# Designing a minibinder for a Nocardioides oxidase family protein

The starting binder covers a helix near the target's N-terminus and a stretch near its C-terminus, a surface mixing nonpolar and charged side chains. The target is a pyridoxamine 5'-phosphate oxidase family protein from Nocardioides. All structures and binding changes here are computational predictions, not observations.

Target sequence: MAVPYELTYSECQALLRSGVFGRIGLSTPHGPAVVPVNYAVSDSAILIRTATNGLLATHGRGVRVAFEIDHVDYTFHRGWSVMARGTTTIADDPDEVARLPWGWEPKPWAGGDRPLLVTLPLTELTGRRLGAGWNPMSELPGRRAWSQPLP

Starting binder, 84 residues: MKYEFEITDPESGKKVIVKASDIEEGDKQLLYNLLYTAIFFLVKEGELVSPEVKYLIEKYGGNANEELVEKLMKILKVKIKRID

The predicted pose of the binder on its target:
Amino acid sequence: MAVPYELTYSECQALLRSGVFGRIGLSTPHGPAVVPVNYAVSDSAILIRTATNGLLATHGRGVRVAFEIDHVDYTFHRGWSVMARGTTTIADDPDEVARLPWGWEPKPWAGGDRPLLVTLPLTELTGRRLGAGWNPMSELPGRRAWSQPLP
Amino acid sequence: MKYEFEITDPESGKKVIVKASDIEEGDKQLLYNLLYTAIFFLVKEGELVSPEVKYLIEKYGGNANEELVEKLMKILKVKIKRID
Repeated sequence: MAVPYELTYSECQALLRSGVFGRIGLSTPHGPAVVPVNYAVSDSAILIRTATNGLLATHGRGVRVAFEIDHVDYTFHRGWSVMARGTTTIADDPDEVARLPWGWEPKPWAGGDRPLLVTLPLTELTGRRLGAGWNPMSELPGRRAWSQPLP
Repeated sequence: MKYEFEITDPESGKKVIVKASDIEEGDKQLLYNLLYTAIFFLVKEGELVSPEVKYLIEKYGGNANEELVEKLMKILKVKIKRID
């Protein structure tokens, strides 16, 4: 039975929940930038914690961005990618952040204070399978947290 | 941390083993999300055939929450074992 090349919306949602790290692309006065970020997924949005003085805080308020995750099996040369596109909102009010009913909190790997909550709605999801021989079990990430040792 | 999920379909009796790695100790949310994603794709591939599981996956799609995952764990008799 043939398996479609493009991922469905539901498949993209499921794969988004399987990871904690991705990249957000945004426009800046110096051209496009790609910012690596940790993220979580709520019912309706991608959630990212960020610092007040970074590219995302400076250029990512109320603008159209792209967020991307992927998984690649380097031995068998296959995997998948998922992209979310939409307009961000950024909240810095602790009461507003506390009212979010998401149940999930993004856990940044980098240190430092990250009081801002970036929200990207899950309204435009696209995704693709990469390579041949699709096998969801081999393509599911344990997206690695190798670089963040516990205290 | 490396974990192994043992998932048993009550309709067919089939057992499926899914491994997950790189989960920080105590990260219940990531563990549950990986489990849900595995169940989601196992249903789509026909490995899990229980009508109740198929209904829940169709109803919720890729949009999991803690309550749903815990319900699926009961139906599918999920065992989670740390293997490192």

Each variant is built on, and compared with, the current lead, the best design so far.

## The first helix and nearby loops

What does E45P/A64G do to the starting design? It brings a large predicted loss. Binder Glu45 rests on target Pro136 and Ala64 grazes target Arg17, but the variant cannot be placed reliably. Proline may disrupt the helix, while glycine may loosen the loop.

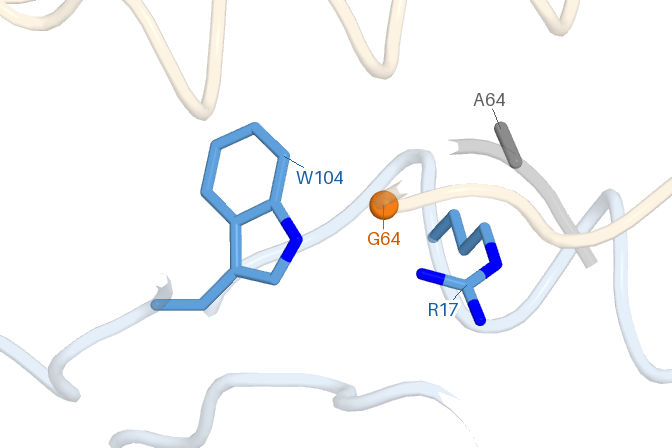
A64G, overlaid on the earlier pose near target Arg17 and Trp104, with the old side chain gray, the new orange and target residues blue, as in every close-up. Dashes in these pictures mark polar contacts in a single prediction; only those that persist from model to model count as bonds in the text.

How does Q29E/A64L fare? It ranks lower, with an uncertain binding position. Binder Gln29 only brushes target Trp104, and Ala64 target Arg17 and Asp43, so these faint contacts explain little.

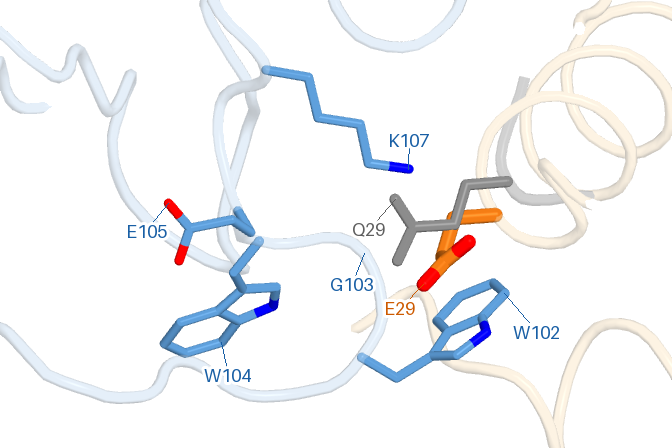
Q29E near target Trp102, Trp104 and Lys107.

What about S21T/Y32L/F40M? It is far inferior by the score and finds no dependable placement. Binder Ser21 and Tyr32 contribute little contact, whereas Phe40 covers target Ser10, Glu11 and Ala14. Losing that flat ring is a plausible cause.

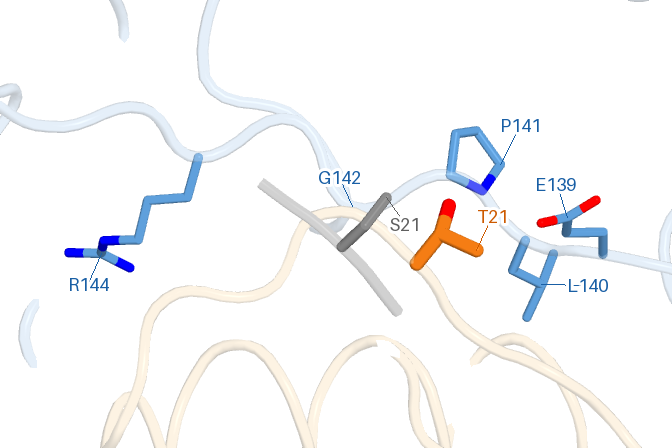
S21T near target Pro141, Gly142 and Arg144.

Does E25K/N63D matter? It ranks about level, and the lead stays. Binder position 25 makes no lasting contact with either charge. The binder shifts, and Asp63 hydrogen-bonds to target Ser44 where Asn63 reached Arg17, apparently an even trade.

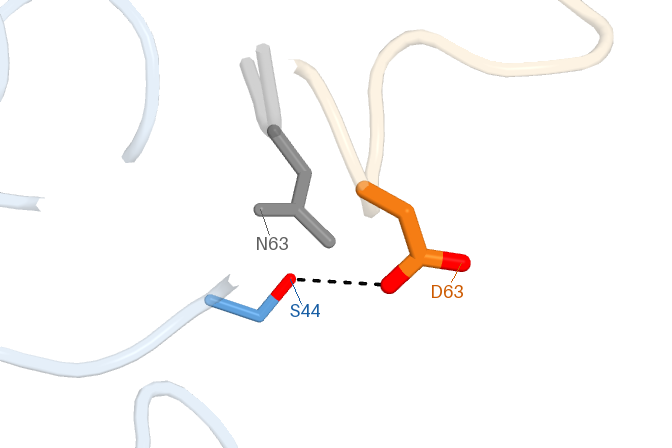
N63D near target Ser44, with the old binder overlaid on the new pose.

## The helix face

What comes of V18F/F41Q? It is predicted to impair binding severely, leaving the arrangement unresolved. In the lead, binder Val18 contacts target Met137, and Phe41 lies against target Glu11, Leu15 and Pro136. Polar glutamine probably suits this largely nonpolar patch poorly, though the larger residue at 18 could also crowd it.

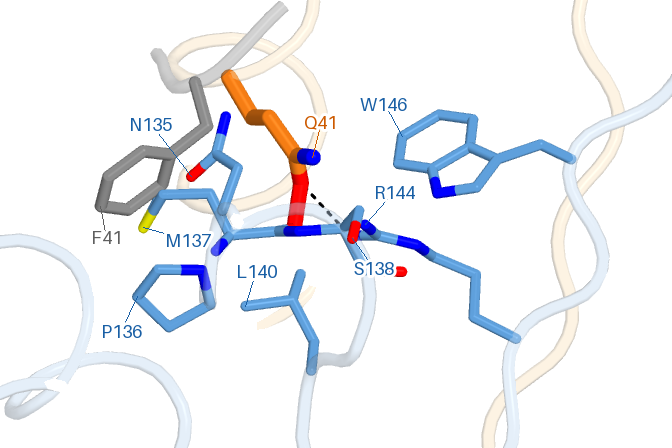
F41Q near target Pro136, Met137 and Leu140.

And T37E/F40R/A64Y? This is computed to be highly unfavorable, with no trustworthy placement. Binder Thr37 hydrogen-bonds to the backbone of target Ala14, which Phe40 also covers. Long charged side chains seem ill suited to such close packing, and tyrosine adds bulk near target Arg17.

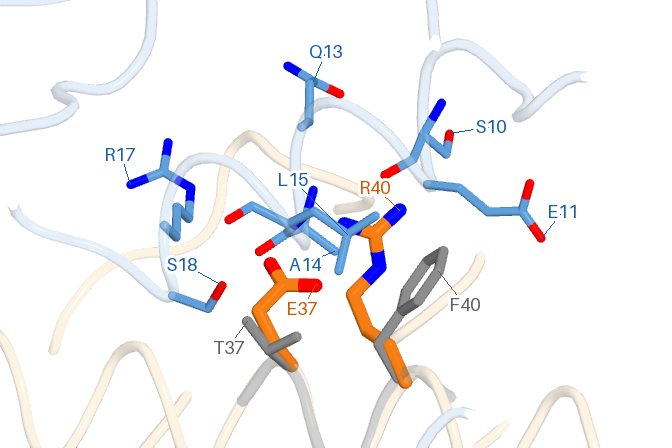
T37E and F40R, overlaid on the earlier pose near target Glu11, Ala14 and Ser18.

Where does L30Q/L34Q/E66K land? It ranks higher and becomes the current lead. Binder Gln30 keeps leucine's contact with target Val20, Gln34 touches target Ser18 more lightly than leucine did, and Lys66 now skims target Asp43.

The binder shifts, giving up hydrogen bonds to target Arg17 while its Lys19 and Gln29 bond to the backbones of target Gly142 and Val41, respectively. This repositioning may matter more than any single side chain.

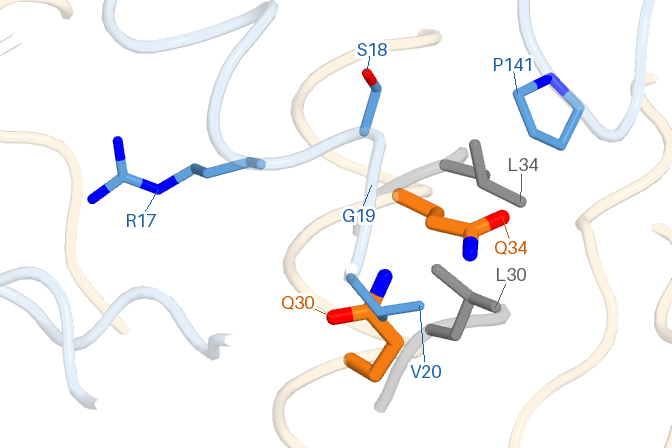
L30Q and L34Q near target Ser18, Val20 and Pro141.

What follows from A20F/T37D? A large predicted loss, and no clear binding position. Binder Ala20 just reaches target Gly142, while Thr37 still fits against target Ala14 and Ser18. Aspartate lacks threonine's methyl group and hydroxyl donor, a likely cost, although phenylalanine could be too bulky as well.

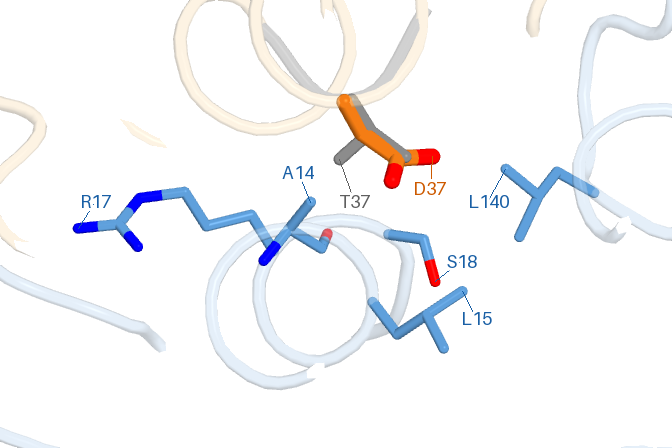
T37D, overlaid on the earlier pose near target Ala14, Ser18 and Leu140.

## The second strand and the adjoining helix

How does K19E/Q30E compare? It ranks far lower, and its placement is doubtful. In the lead, binder Lys19 pairs through its backbone with target Gly142 and Arg143, and Gln30 sits against target Val20. A charge beside that nonpolar valine may be costly.

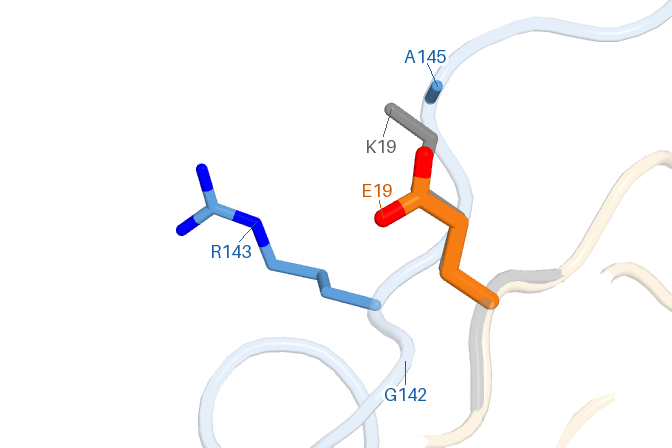
K19E, overlaid on the earlier pose near target Gly142, Arg143 and Ala145.

What happens with K19E/A38S? It is predicted to improve binding and becomes the current lead. Binder Glu19 moves its backbone pairing to target Arg144, forms a salt bridge with it and lies against Trp146, while binder Ser21 takes over at target Gly142.

Binder Ser38 presses on target Met137, which alanine only grazed, and joins Gln34 in hydrogen-bonding to target Arg143. Glutamate evidently can fit at 19, which casts suspicion on Q30E in the previous variant, unless it needs Ser38.

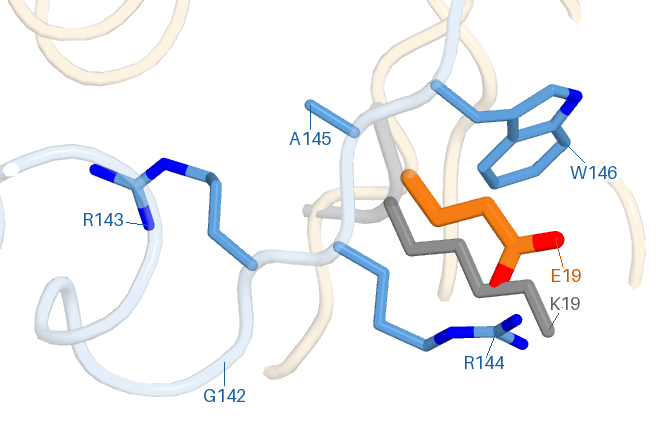
K19E near target Arg143, Arg144 and Trp146.

What is the effect of N33Q/F40W/K44I? It is computed to be strongly unfavorable, with no settled arrangement. Binder Asn33 bonds to the backbone of target Val41, Phe40 covers target Ala14, and Lys44 forms a salt bridge with target Glu11. Isoleucine cannot make that bridge, and the other replacements may overfill their sites.

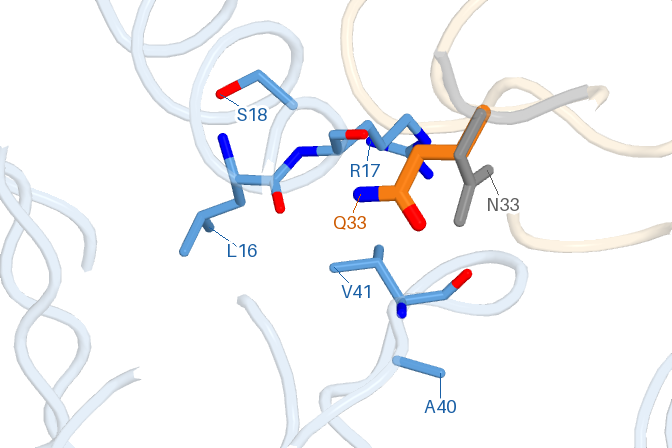
N33Q, overlaid on the earlier pose near target Arg17 and Val41.

Does E6P/K15E change the ranking? It ranks lower. Binder position 6 stays off the target, but position 15 loses its backbone hydrogen bond to target Gln148. Binder Phe41 also trades target Ala14 and Leu140 for Glu11. Proline may distort the binder's sheet, weakening the pairing indirectly.

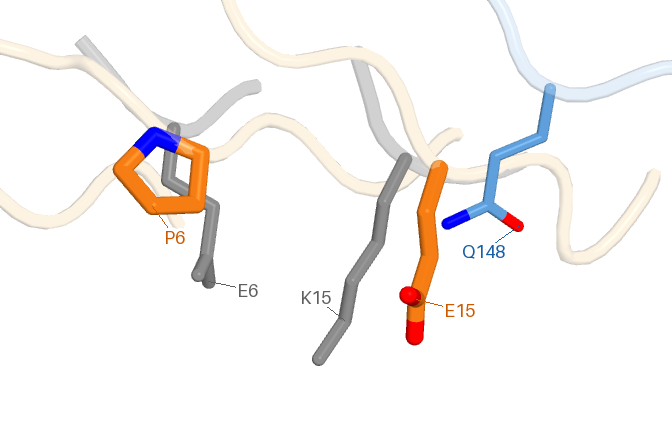
K15E and E6P, with target Gln148.

## Around the target's tryptophan loop

What does K28R/Q29E bring? The predicted result is essentially unchanged, and neither mutation is kept. Binder Arg28 leans on target Trp104, where lysine only grazed Trp102. Glu29 keeps the hydrogen bond to target Ser42 and gains contact with both tryptophans, but loses the bond to target Val41. This tolerance hints that A64L caused the earlier Q29E/A64L loss, though the lead has since changed.

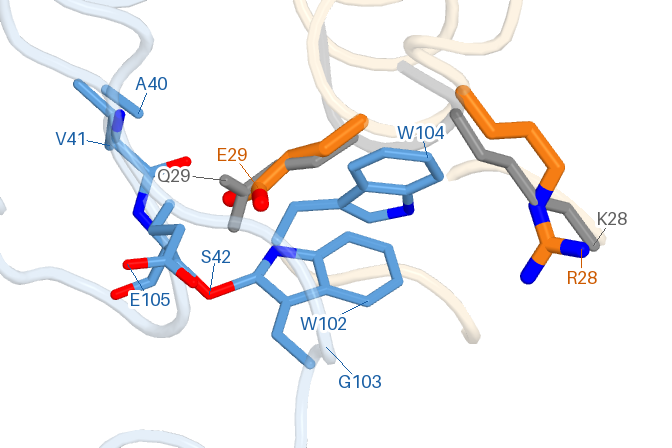
Q29E and K28R near target Ser42, Trp102 and Trp104.

How about Y32A/E47V? It is inferior by the score. Binder Ala32 still meets target Trp102, presumably over less area than tyrosine, and position 47 still just reaches target Ser147. Binder Val18 loses target Met137, while Glu45 gains a hydrogen bond to target Asn135. The smaller contact at 32 may explain the loss.

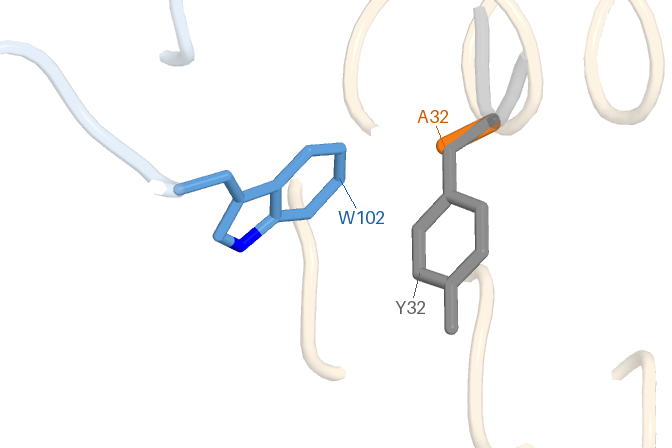
Y32A beside target Trp102.

## Where strand and helix meet the target

What results from A20R/F41M/A64N? A large predicted loss, with no credible placement. Binder Phe41 spans target Ala14, Leu15, Pro136, Met137 and Leu140, a patch that flexible methionine may fill poorly. Arginine at 20 would also bring positive charge near target Arg143, and asparagine could disturb Ala64's backbone bond to target Arg17.

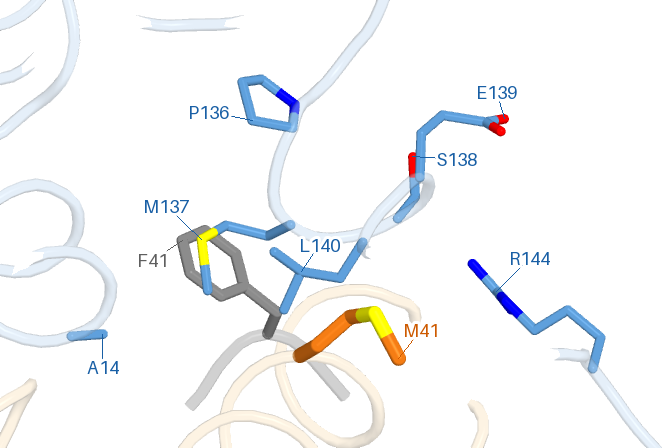
F41M near target Ala14, Pro136, Met137 and Leu140.

How is A20V/D27G judged? It gives a predicted gain and becomes the current lead. Binder Val20 rests against target Arg143, which alanine scarcely reached. Neither residue at 27 holds a steady contact, and binder Phe41 loses target Leu140. Valine suits strands and adds modest bulk, which may explain the gain, although glycine could help the loop.

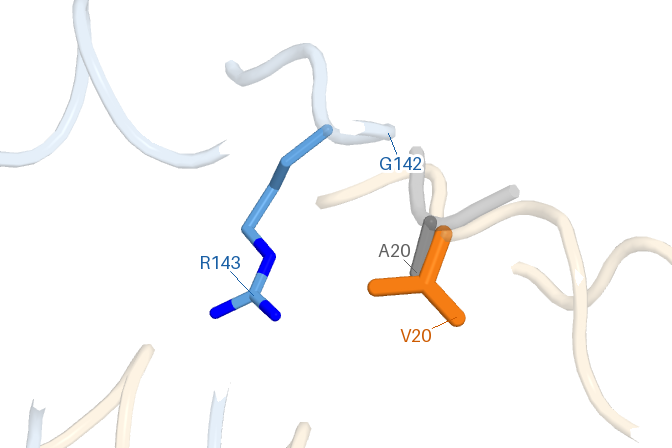
A20V near target Gly142 and Arg143.

## What the predictions favor

The best design carries K19E/A20V/D27G/L30Q/L34Q/A38S/E66K. It ranks far higher than the start, and its interface is predicted with confidence.

Final binder: MKYEFEITDPESGKKVIVEVSDIEEGGKQQLYNQLYTSIFFLVKEGELVSPEVKYLIEKYGGNANKELVEKLMKILKVKIKRID

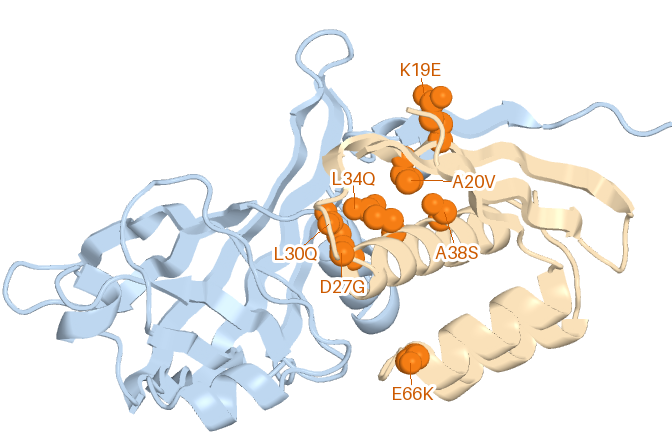
The final complex, with the target pale blue, the binder pale orange and changed side chains as orange spheres.

The predictions favor a binder strand whose positions 15, 17, 19 and 21 pair with the target backbone from Gln148 to Gly142. Target Arg144 suits an acidic partner at binder position 19. Target Arg143 suits a compact nonpolar residue at 20 and neutral hydrogen-bonding residues at 34 and 38.

On the binder's helix, they favor threonine at 37 and phenylalanines at 40 and 41, covering target Ala14 and the nearby nonpolar patch. Lys44 complements target Glu11, Tyr32 meets target Trp102, and uncharged Gln30 sits against target Val20.

Because mutations always come in groups, individual blame remains an inference. With that caution, avoid acids at binder positions 30 and 37, replacing either phenylalanine, very large residues at 20, changes to Ala64, and prolines within helices or strands.